Q: A phenylalanine sits in the middle of this site, among helical leucines and acidic residues, with strand residues off to one side. The target is a DUF721 domain-containing protein from Gemmatimonadota, possibly just one domain of it, and the binder is an 87-residue minibinder.

Target: MLSGVLEDAGVLRQFERLGVLEAWPELVGERVADVTHARSVEDTTLVVEVRSSAWLMELDMMKGDFLQRVNQHAPETPMDRIVFVLAETE

Starting binder: SLVEELRRMIREARRLTAESEAPRGVRRALNNILDSIESIVERLARELEEGGEMSEEEIMERLEGFKSLLERIIAFQYRMIEAYRNQ

Predicted starting complex, target first:
Amino acid sequence: MLSGVLEDAGVLRQFERLGVLEAWPELVGERVADVTHARSVEDTTLVVEVRSSAWLMELDMMKGDFLQRVNQHAPETPMDRIVFVLAETE
Amino acid sequence: SLVEELRRMIREARRLTAESEAPRGVRRALNNILDSIESIVERLARELEEGGEMSEEEIMERLEGFKSLLERIIAFQYRMIEAYRNQ
Repeated sequence: MLSGVLEDAGVLRQFERLGVLEAWPELVGERVADVTHARSVEDTTLVVEVRSSAWLMELDMMKGDFLQRVNQHAPETPMDRIVFVLAETE
Repeated sequence: SLVEELRRMIREARRLTAESEAPRGVRRALNNILDSIESIVERLARELEEGGEMSEEEIMERLEGFKSLLERIIAFQYRMIEAYRNQ
């Protein structure tokens, strides 16, 4: 039988993944934070909104670096990838 | 009682999720977490009432752990509600 410790830790891990959303501005720096918004976590994918399509290519080139920073911040709950999507703002 | 307190906290956390402007993925993740917590808490509550293999000490320790986790979840929800409202 799965022990209560493992069951309870699994729930804690699920919650801790959401903490990456709050950490995003610190991890990527002011310039990137100004043009992005960490929108959601879908399983192990971090979804980030980008305010301008002009930034999409540059951010996409840097996503490996950002992913490393995210996973260094929360090594117990690694993300598999970051997906940048264009924001629907006016 | 601790069980009743946890039930209240779960209801509050669900209410905060339903009222939040957070993205669908965040709300879905929070509801899944709360479903897991509720399922475990109700099992522990039944063991306290009916008896079982798990000691009362272990049951109470796990319930206290979930209280602590729910406090963290509710605090997170307040911070995220403010963040999304101020977009």

How do they meet?

A: That phenylalanine, target F15, touches I33 on binder helix 2 and L69, R72, I73 and F76 on helix 3. Around it, binder arginines pair with target E7, D8, E16 and E22. All structures and outcomes here are computed, not measured, and may be mistaken.

Q: Call the best design so far the baseline. With binder mutations P23→S, I40→L and R79→I, is binding tightened or loosened?

A: Greatly loosened, the prediction says. Originally, loop residue P23 rests on target R39, I40 lies against target E7, and R79 forms a salt bridge with target E22. The variant has no reliable placement, so its contacts can't explain the drop.

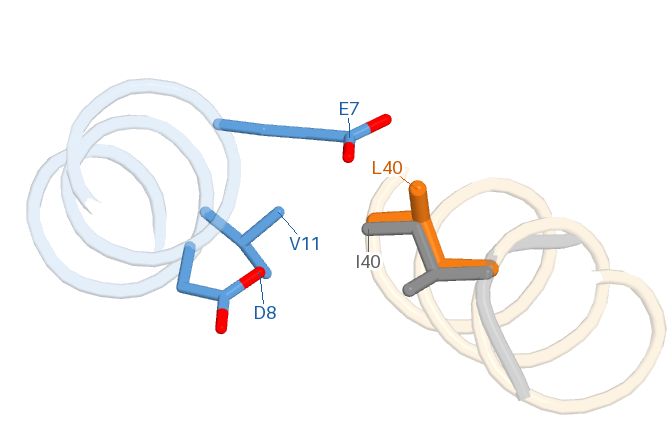
I40→L overlaid on the earlier pose, with the old side chain gray, the new one orange, and target E7, D8 and V11 blue. Throughout, dashed lines are the polar contacts of just the one model drawn; only those that persist from model to model count as bonds in the text.

Q: Any binding benefit from F76→V with R79→D?

A: No predicted benefit, no harm, so the baseline stays. The pose changes, though. F76 lies on target F15, L18 and E22, whereas V76 only grazes target V5, L6, A9 and V11, and D79 has no lasting partner. The tie therefore says little about what the original pose tolerates.

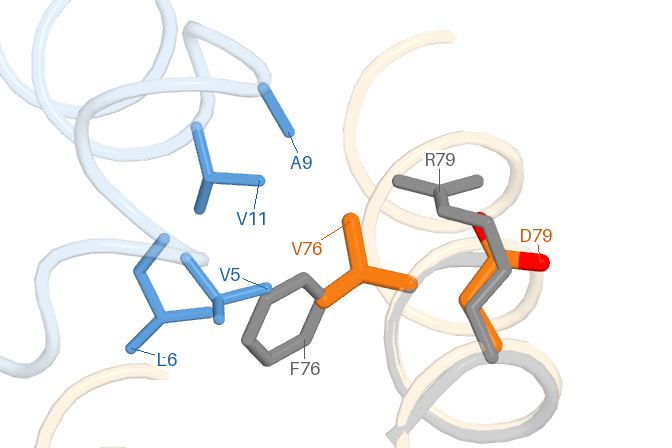
F76→V and R79→D with target V5, L6, A9 and V11, the old binder overlaid on the new pose.

Q: Does G25→Y with Y78→K favour binding or disfavour it?

A: Favours it, as modelled, and both join the baseline. In the binder's loop, G25 hardly reaches target V41 and E42. Tyrosine settles against target L21 and S40 and hydrogen bonds to the V41 backbone. Binder position 78 has no stable contact before or after, so Y25 is the likelier cause, though this step doesn't separate them.

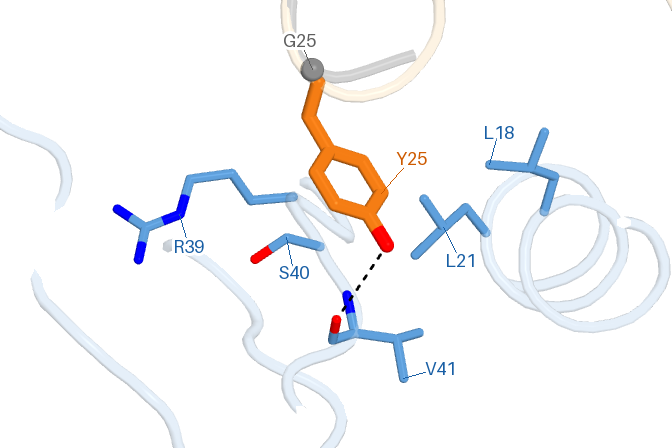
G25→Y with target L21, S40 and V41, the old binder overlaid on the new pose.

Q: Would the binder bind better or worse after Y25→D, K67→Y and F76→W?

A: Worse, by prediction. Aspartate gives up the tyrosine's contacts and just brushes target R39. W76 keeps target F15, L18 and E22, and position 67 stays off the interface. New contacts from binder I33 to target L18 and binder M80 to target E22 apparently don't compensate.

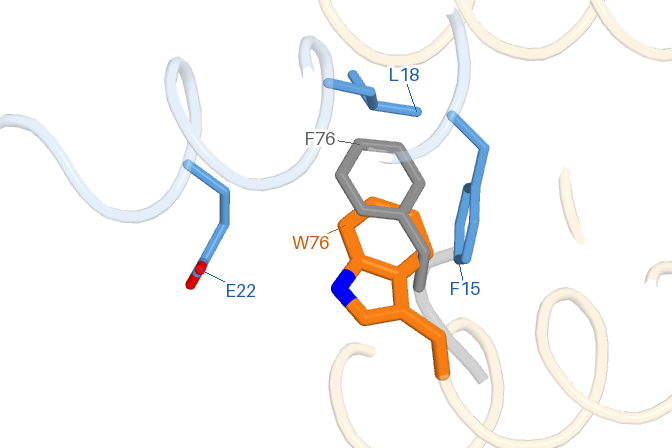
F76→W with target F15, L18 and E22.

Q: Does a variant with Y25→D and M80→R bind more tightly than the baseline?

A: No, it is expected to bind less tightly. D25 again loses the packing and hydrogen bond. Position 80 goes from no stable contact to skimming target E22, and binder L69 picks up target V11. The mutation shared with the previous step makes losing Y25 the main suspect.

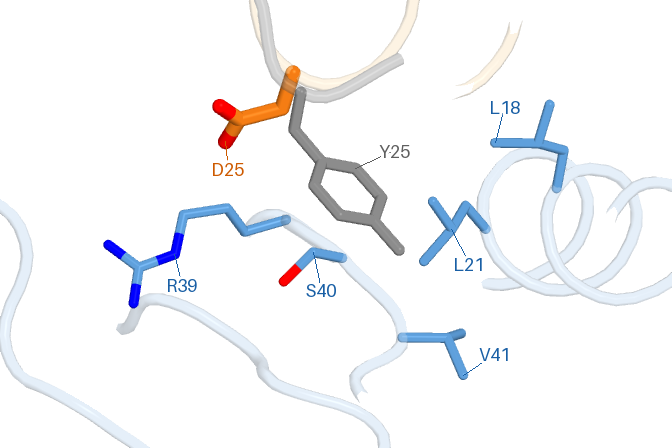
Y25→D with target L21, R39, S40 and V41.

Q: Would A29→T count as affinity-maturing?

A: Yes, it improves predicted affinity and is carried forward. This helix 2 position touches target L18 either way, and the larger threonine may fill the space more snugly. Binder V26 also gains contact with target L18, while binder R72 loses its salt bridge to target E16.

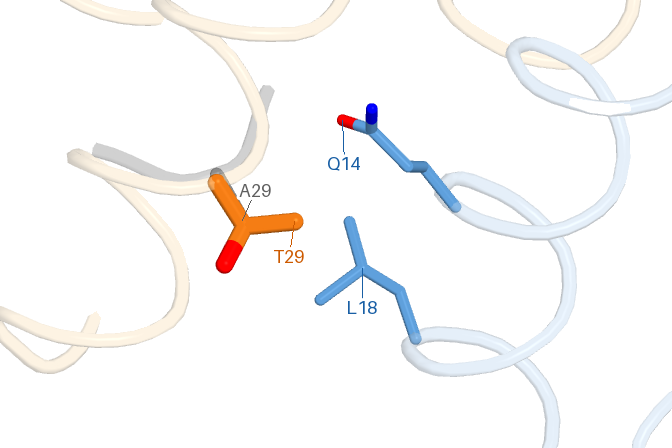
A29→T with target Q14 and L18.

Q: Do T29→F, N32→H and R62→E tighten binding or loosen it?

A: They loosen it sharply in the prediction, leaving no trustworthy pose. In the baseline, T29 meets target L18, N32 grazes target Q14, and R62 bridges target E7 and D8. Glutamate could repel those acids and phenylalanine could crowd the leucine, but neither is isolated.

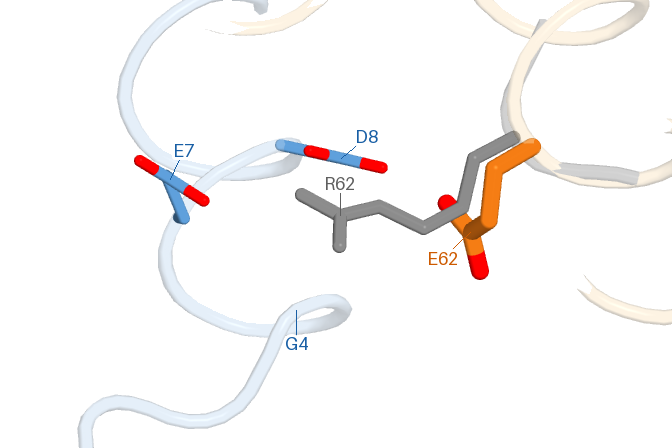
R62→E overlaid on the earlier pose, with target G4, E7 and D8.

Q: Is there any benefit from L30→M, F66→Y and R79→M?

A: None. Together they're a predicted liability. M30 keeps target L18 and adds F15, while Y66 adds a hydrogen bond to target D8 and contact with V11. But M79 cannot keep the salt bridge to target E22. That loss may outweigh the gains, though any of the three could be responsible.

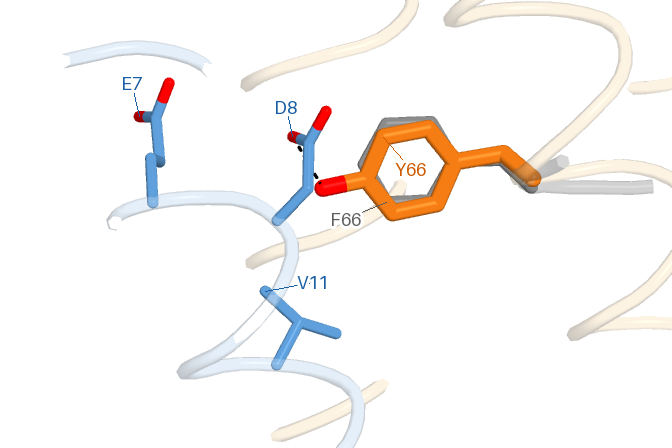
F66→Y with target E7, D8 and V11.

Q: Is binding favoured or disfavoured by Y25→D with I40→R?

A: Strongly disfavoured, as computed. Baseline Y25 now lies across target L18, L21, S40 and V41, whereas D25 puts a negative charge near target E42. R40 gains salt bridges to target E7 and D8, but binder R62 loses its own to E7, so the arginines may compete.

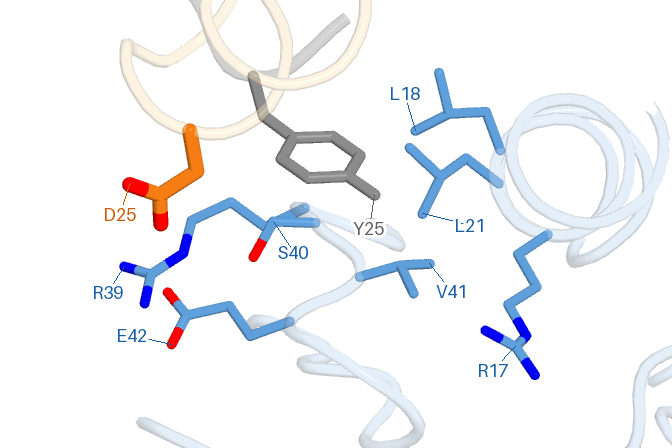
Y25→D with target L18, L21, S40, V41 and E42.

Q: Better or worse after R62→F alone?

A: Worse, according to the prediction. On helix 3, R62 rests on target G4 and pairs with E7 and D8. Phenylalanine touches target V5 instead, and a neutral ring seems a poor substitute for a positive charge beside those acids.

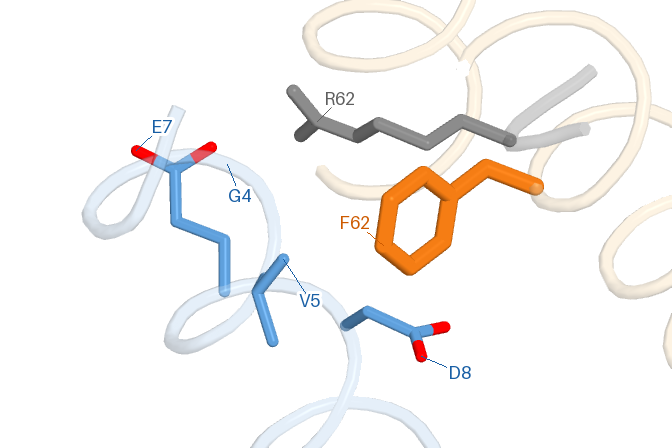
R62→F with target G4, V5, E7 and D8.

Q: Does the R43→K variant bind more tightly than the baseline?

A: No, about as tightly in the model, so R43 stays. Both side chains reach from helix 2 to form a salt bridge with target E7, suggesting that either positive group serves.

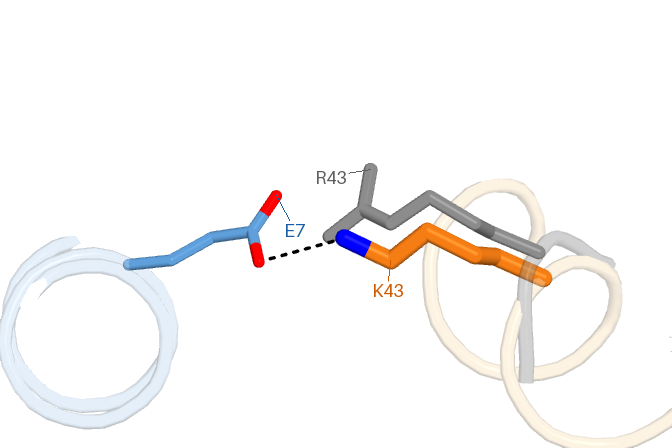
R43→K with target E7.

Q: Would F66→M mature affinity?

A: No, computed affinity stays flat and the baseline is unchanged. Methionine lies against target D8 as phenylalanine does, and binder L69 gains target V11. The ring appears dispensable here.

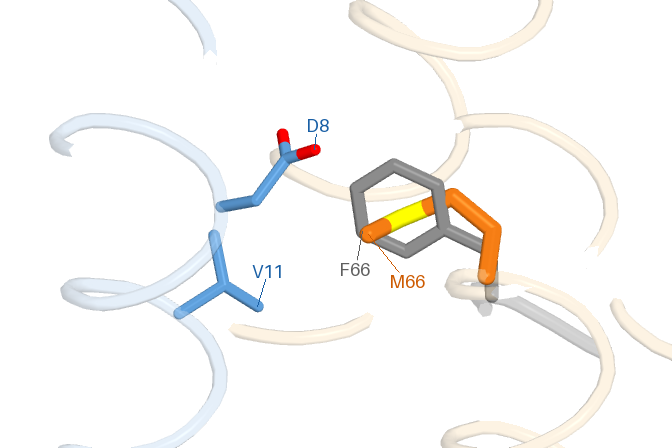
F66→M with target D8 and V11.

Q: With Y25→E, is binding tightened or loosened?

A: Predicted binding is much looser. Glutamate still touches target S40, but loses L18, L21 and the V41 hydrogen bond, and sits near the like charge of target E42. Binder V26 also leaves target L18, and binder F76 leaves target E22. This isolates position 25, where lost packing and repulsion probably both contribute.

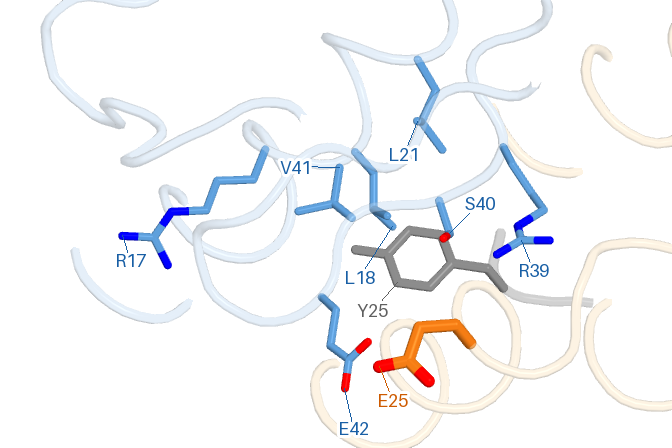
Y25→E with target L18, L21, S40, V41 and E42.

Q: Any binding benefit from R62→Y?

A: None, it's modelled as a liability. Tyrosine scarcely reaches target G4 and forms no salt bridges. Binder I40 and R43 also lose target E7, and binder F66 loses target D8, though binder T29 gains target Q14. Both aromatic replacements point to the value of arginine's charge.

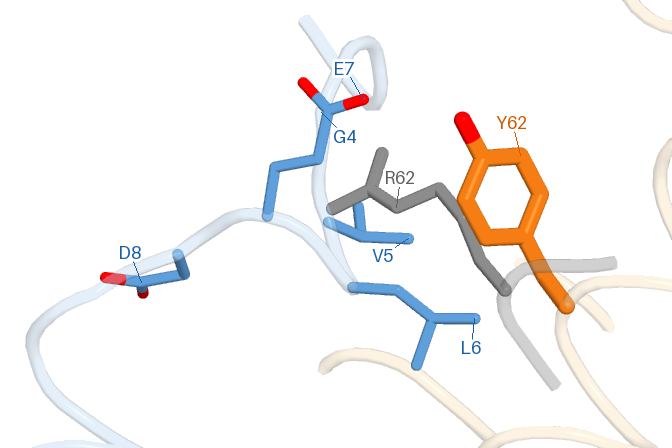
R62→Y with target G4, E7 and D8.

Q: Does V26→I with R72→F favour binding or disfavour it?

A: Disfavours it, by prediction. In the loop, V26 sits against target L18, while I26 only brushes target L18 and L21. Position 72 keeps target F15 but loses its positive charge near target E16. Either mutation could carry the cost.

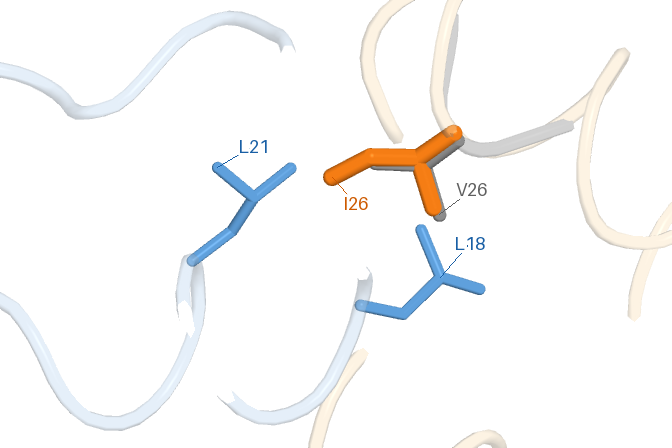
V26→I with target L18 and L21.

Q: Would binding be better or worse after Y25→M?

A: Far worse, as computed. Methionine lies against target E42, abandoning the tyrosine's contacts and hydrogen bond, and binder V26 loses target L18. Since methionine is neutral, repulsion can't be the whole story at position 25. The tyrosine's shape or hydrogen bonding probably matters too.

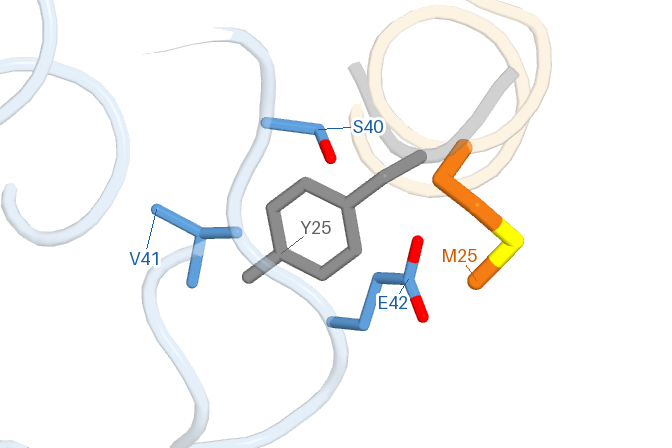
Y25→M with target S40, V41 and E42, the old binder overlaid on the new pose.

Q: Do Y25→I and S36→Y give tighter binding than the baseline?

A: No, it is expected to be much weaker. I25 touches target R39 and S40 but misses L18, L21 and V41. On helix 2, S36 only skims target V11, whereas Y36 covers target E7, D8 and V11 and hydrogen bonds to D8. Yet binder I37, I40 and R43 lose their contacts there, perhaps displaced by the ring.

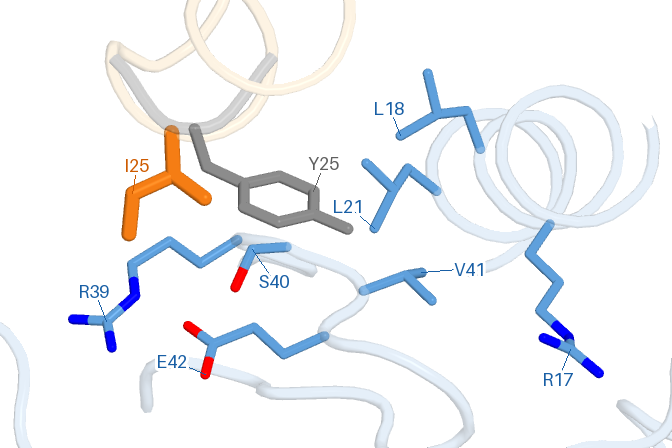
Y25→I with target L18, L21, R39, S40 and V41.

Q: Would P23→L, V26→I and F66→L together be affinity-maturing?

A: Yes, predicted affinity improves, and all three enter the baseline. Position 26 moves from target L18 to L21 and S40. L23 loses a faint touch on target H37, L66 loses target D8, and binder S36 and L69 close onto target V11. Binder Y25 shifts to target R39, giving up L21, S40 and the V41 hydrogen bond. These mixed changes don't clearly explain the gain, and I26 also appears in a weaker variant, so the credit belongs to the combination.

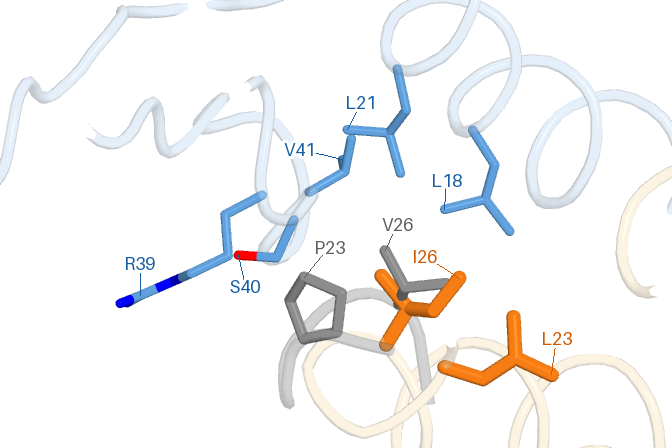
V26→I and P23→L with target L18, L21, R39 and S40, the old binder overlaid on the new pose.

Q: Does R72→N tighten binding or loosen it?

A: Seemingly neither in the prediction, so R72 stays. Asparagine keeps contact with target F15 but drops the salt bridge to target E16, which suggests that bridge adds little.

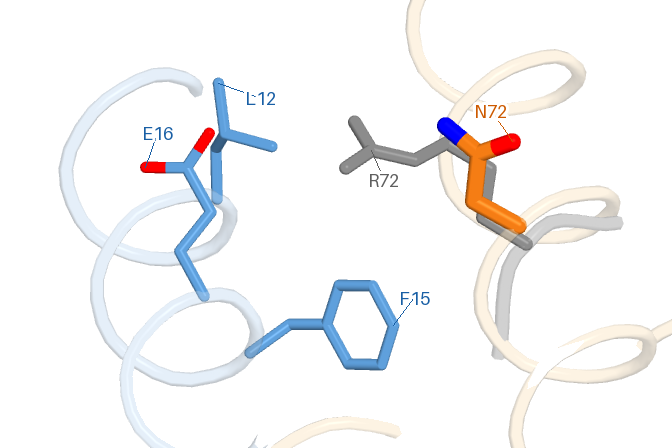
R72→N with target L12, F15 and E16.

Q: Which design comes out best overall?

A: The one carrying P23→L, G25→Y, V26→I, A29→T, F66→L and Y78→K. It is predicted to bind far better than the start, with a confidently modelled interface.

Final binder: SLVEELRRMIREARRLTAESEALRYIRRTLNNILDSIESIVERLARELEEGGEMSEEEIMERLEGLKSLLERIIAFQKRMIEAYRNQ

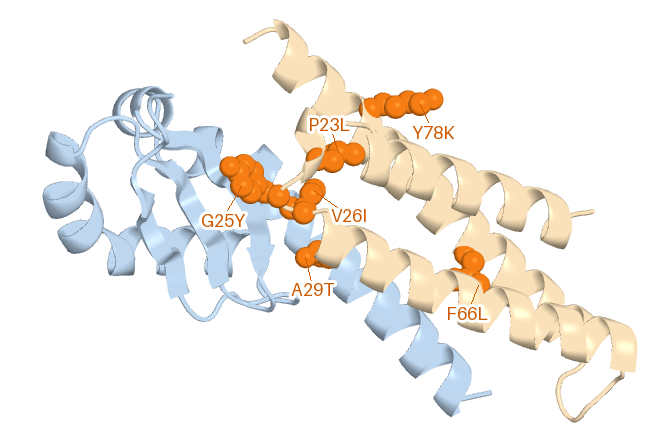
The whole final complex, with the target pale blue, the binder pale orange and the side chains that differ from the start as orange spheres.

Q: What does this target want from a binder?

A: The predictions favour a hydrophobic centre with positive charges at its edges. Binder L30, I33, I37, L69, I73 and F76 cover target V11, L12, F15 and L18, although none is tested alone. Beside target E7 and D8, they favour arginine at binder 62 and accept arginine or lysine at 43. Binder R79 pairs with target E22, with less clear evidence of its worth.

Toward the target's strand, they favour tyrosine at binder 25 and threonine at 29, which ends up touching target L18 and hydrogen bonding to the V41 backbone. Binder I26 suits target L21 and S40 when it comes with binder L23 and L66. Binder positions 66 and 72 are more forgiving, accepting methionine and asparagine respectively.

The predictions argue against acidic or aliphatic replacements for binder Y25 and against aromatic rings at 62. More tentatively, they discourage large side chains at binder 36 or 40, which gain contacts while neighbouring residues lose theirs.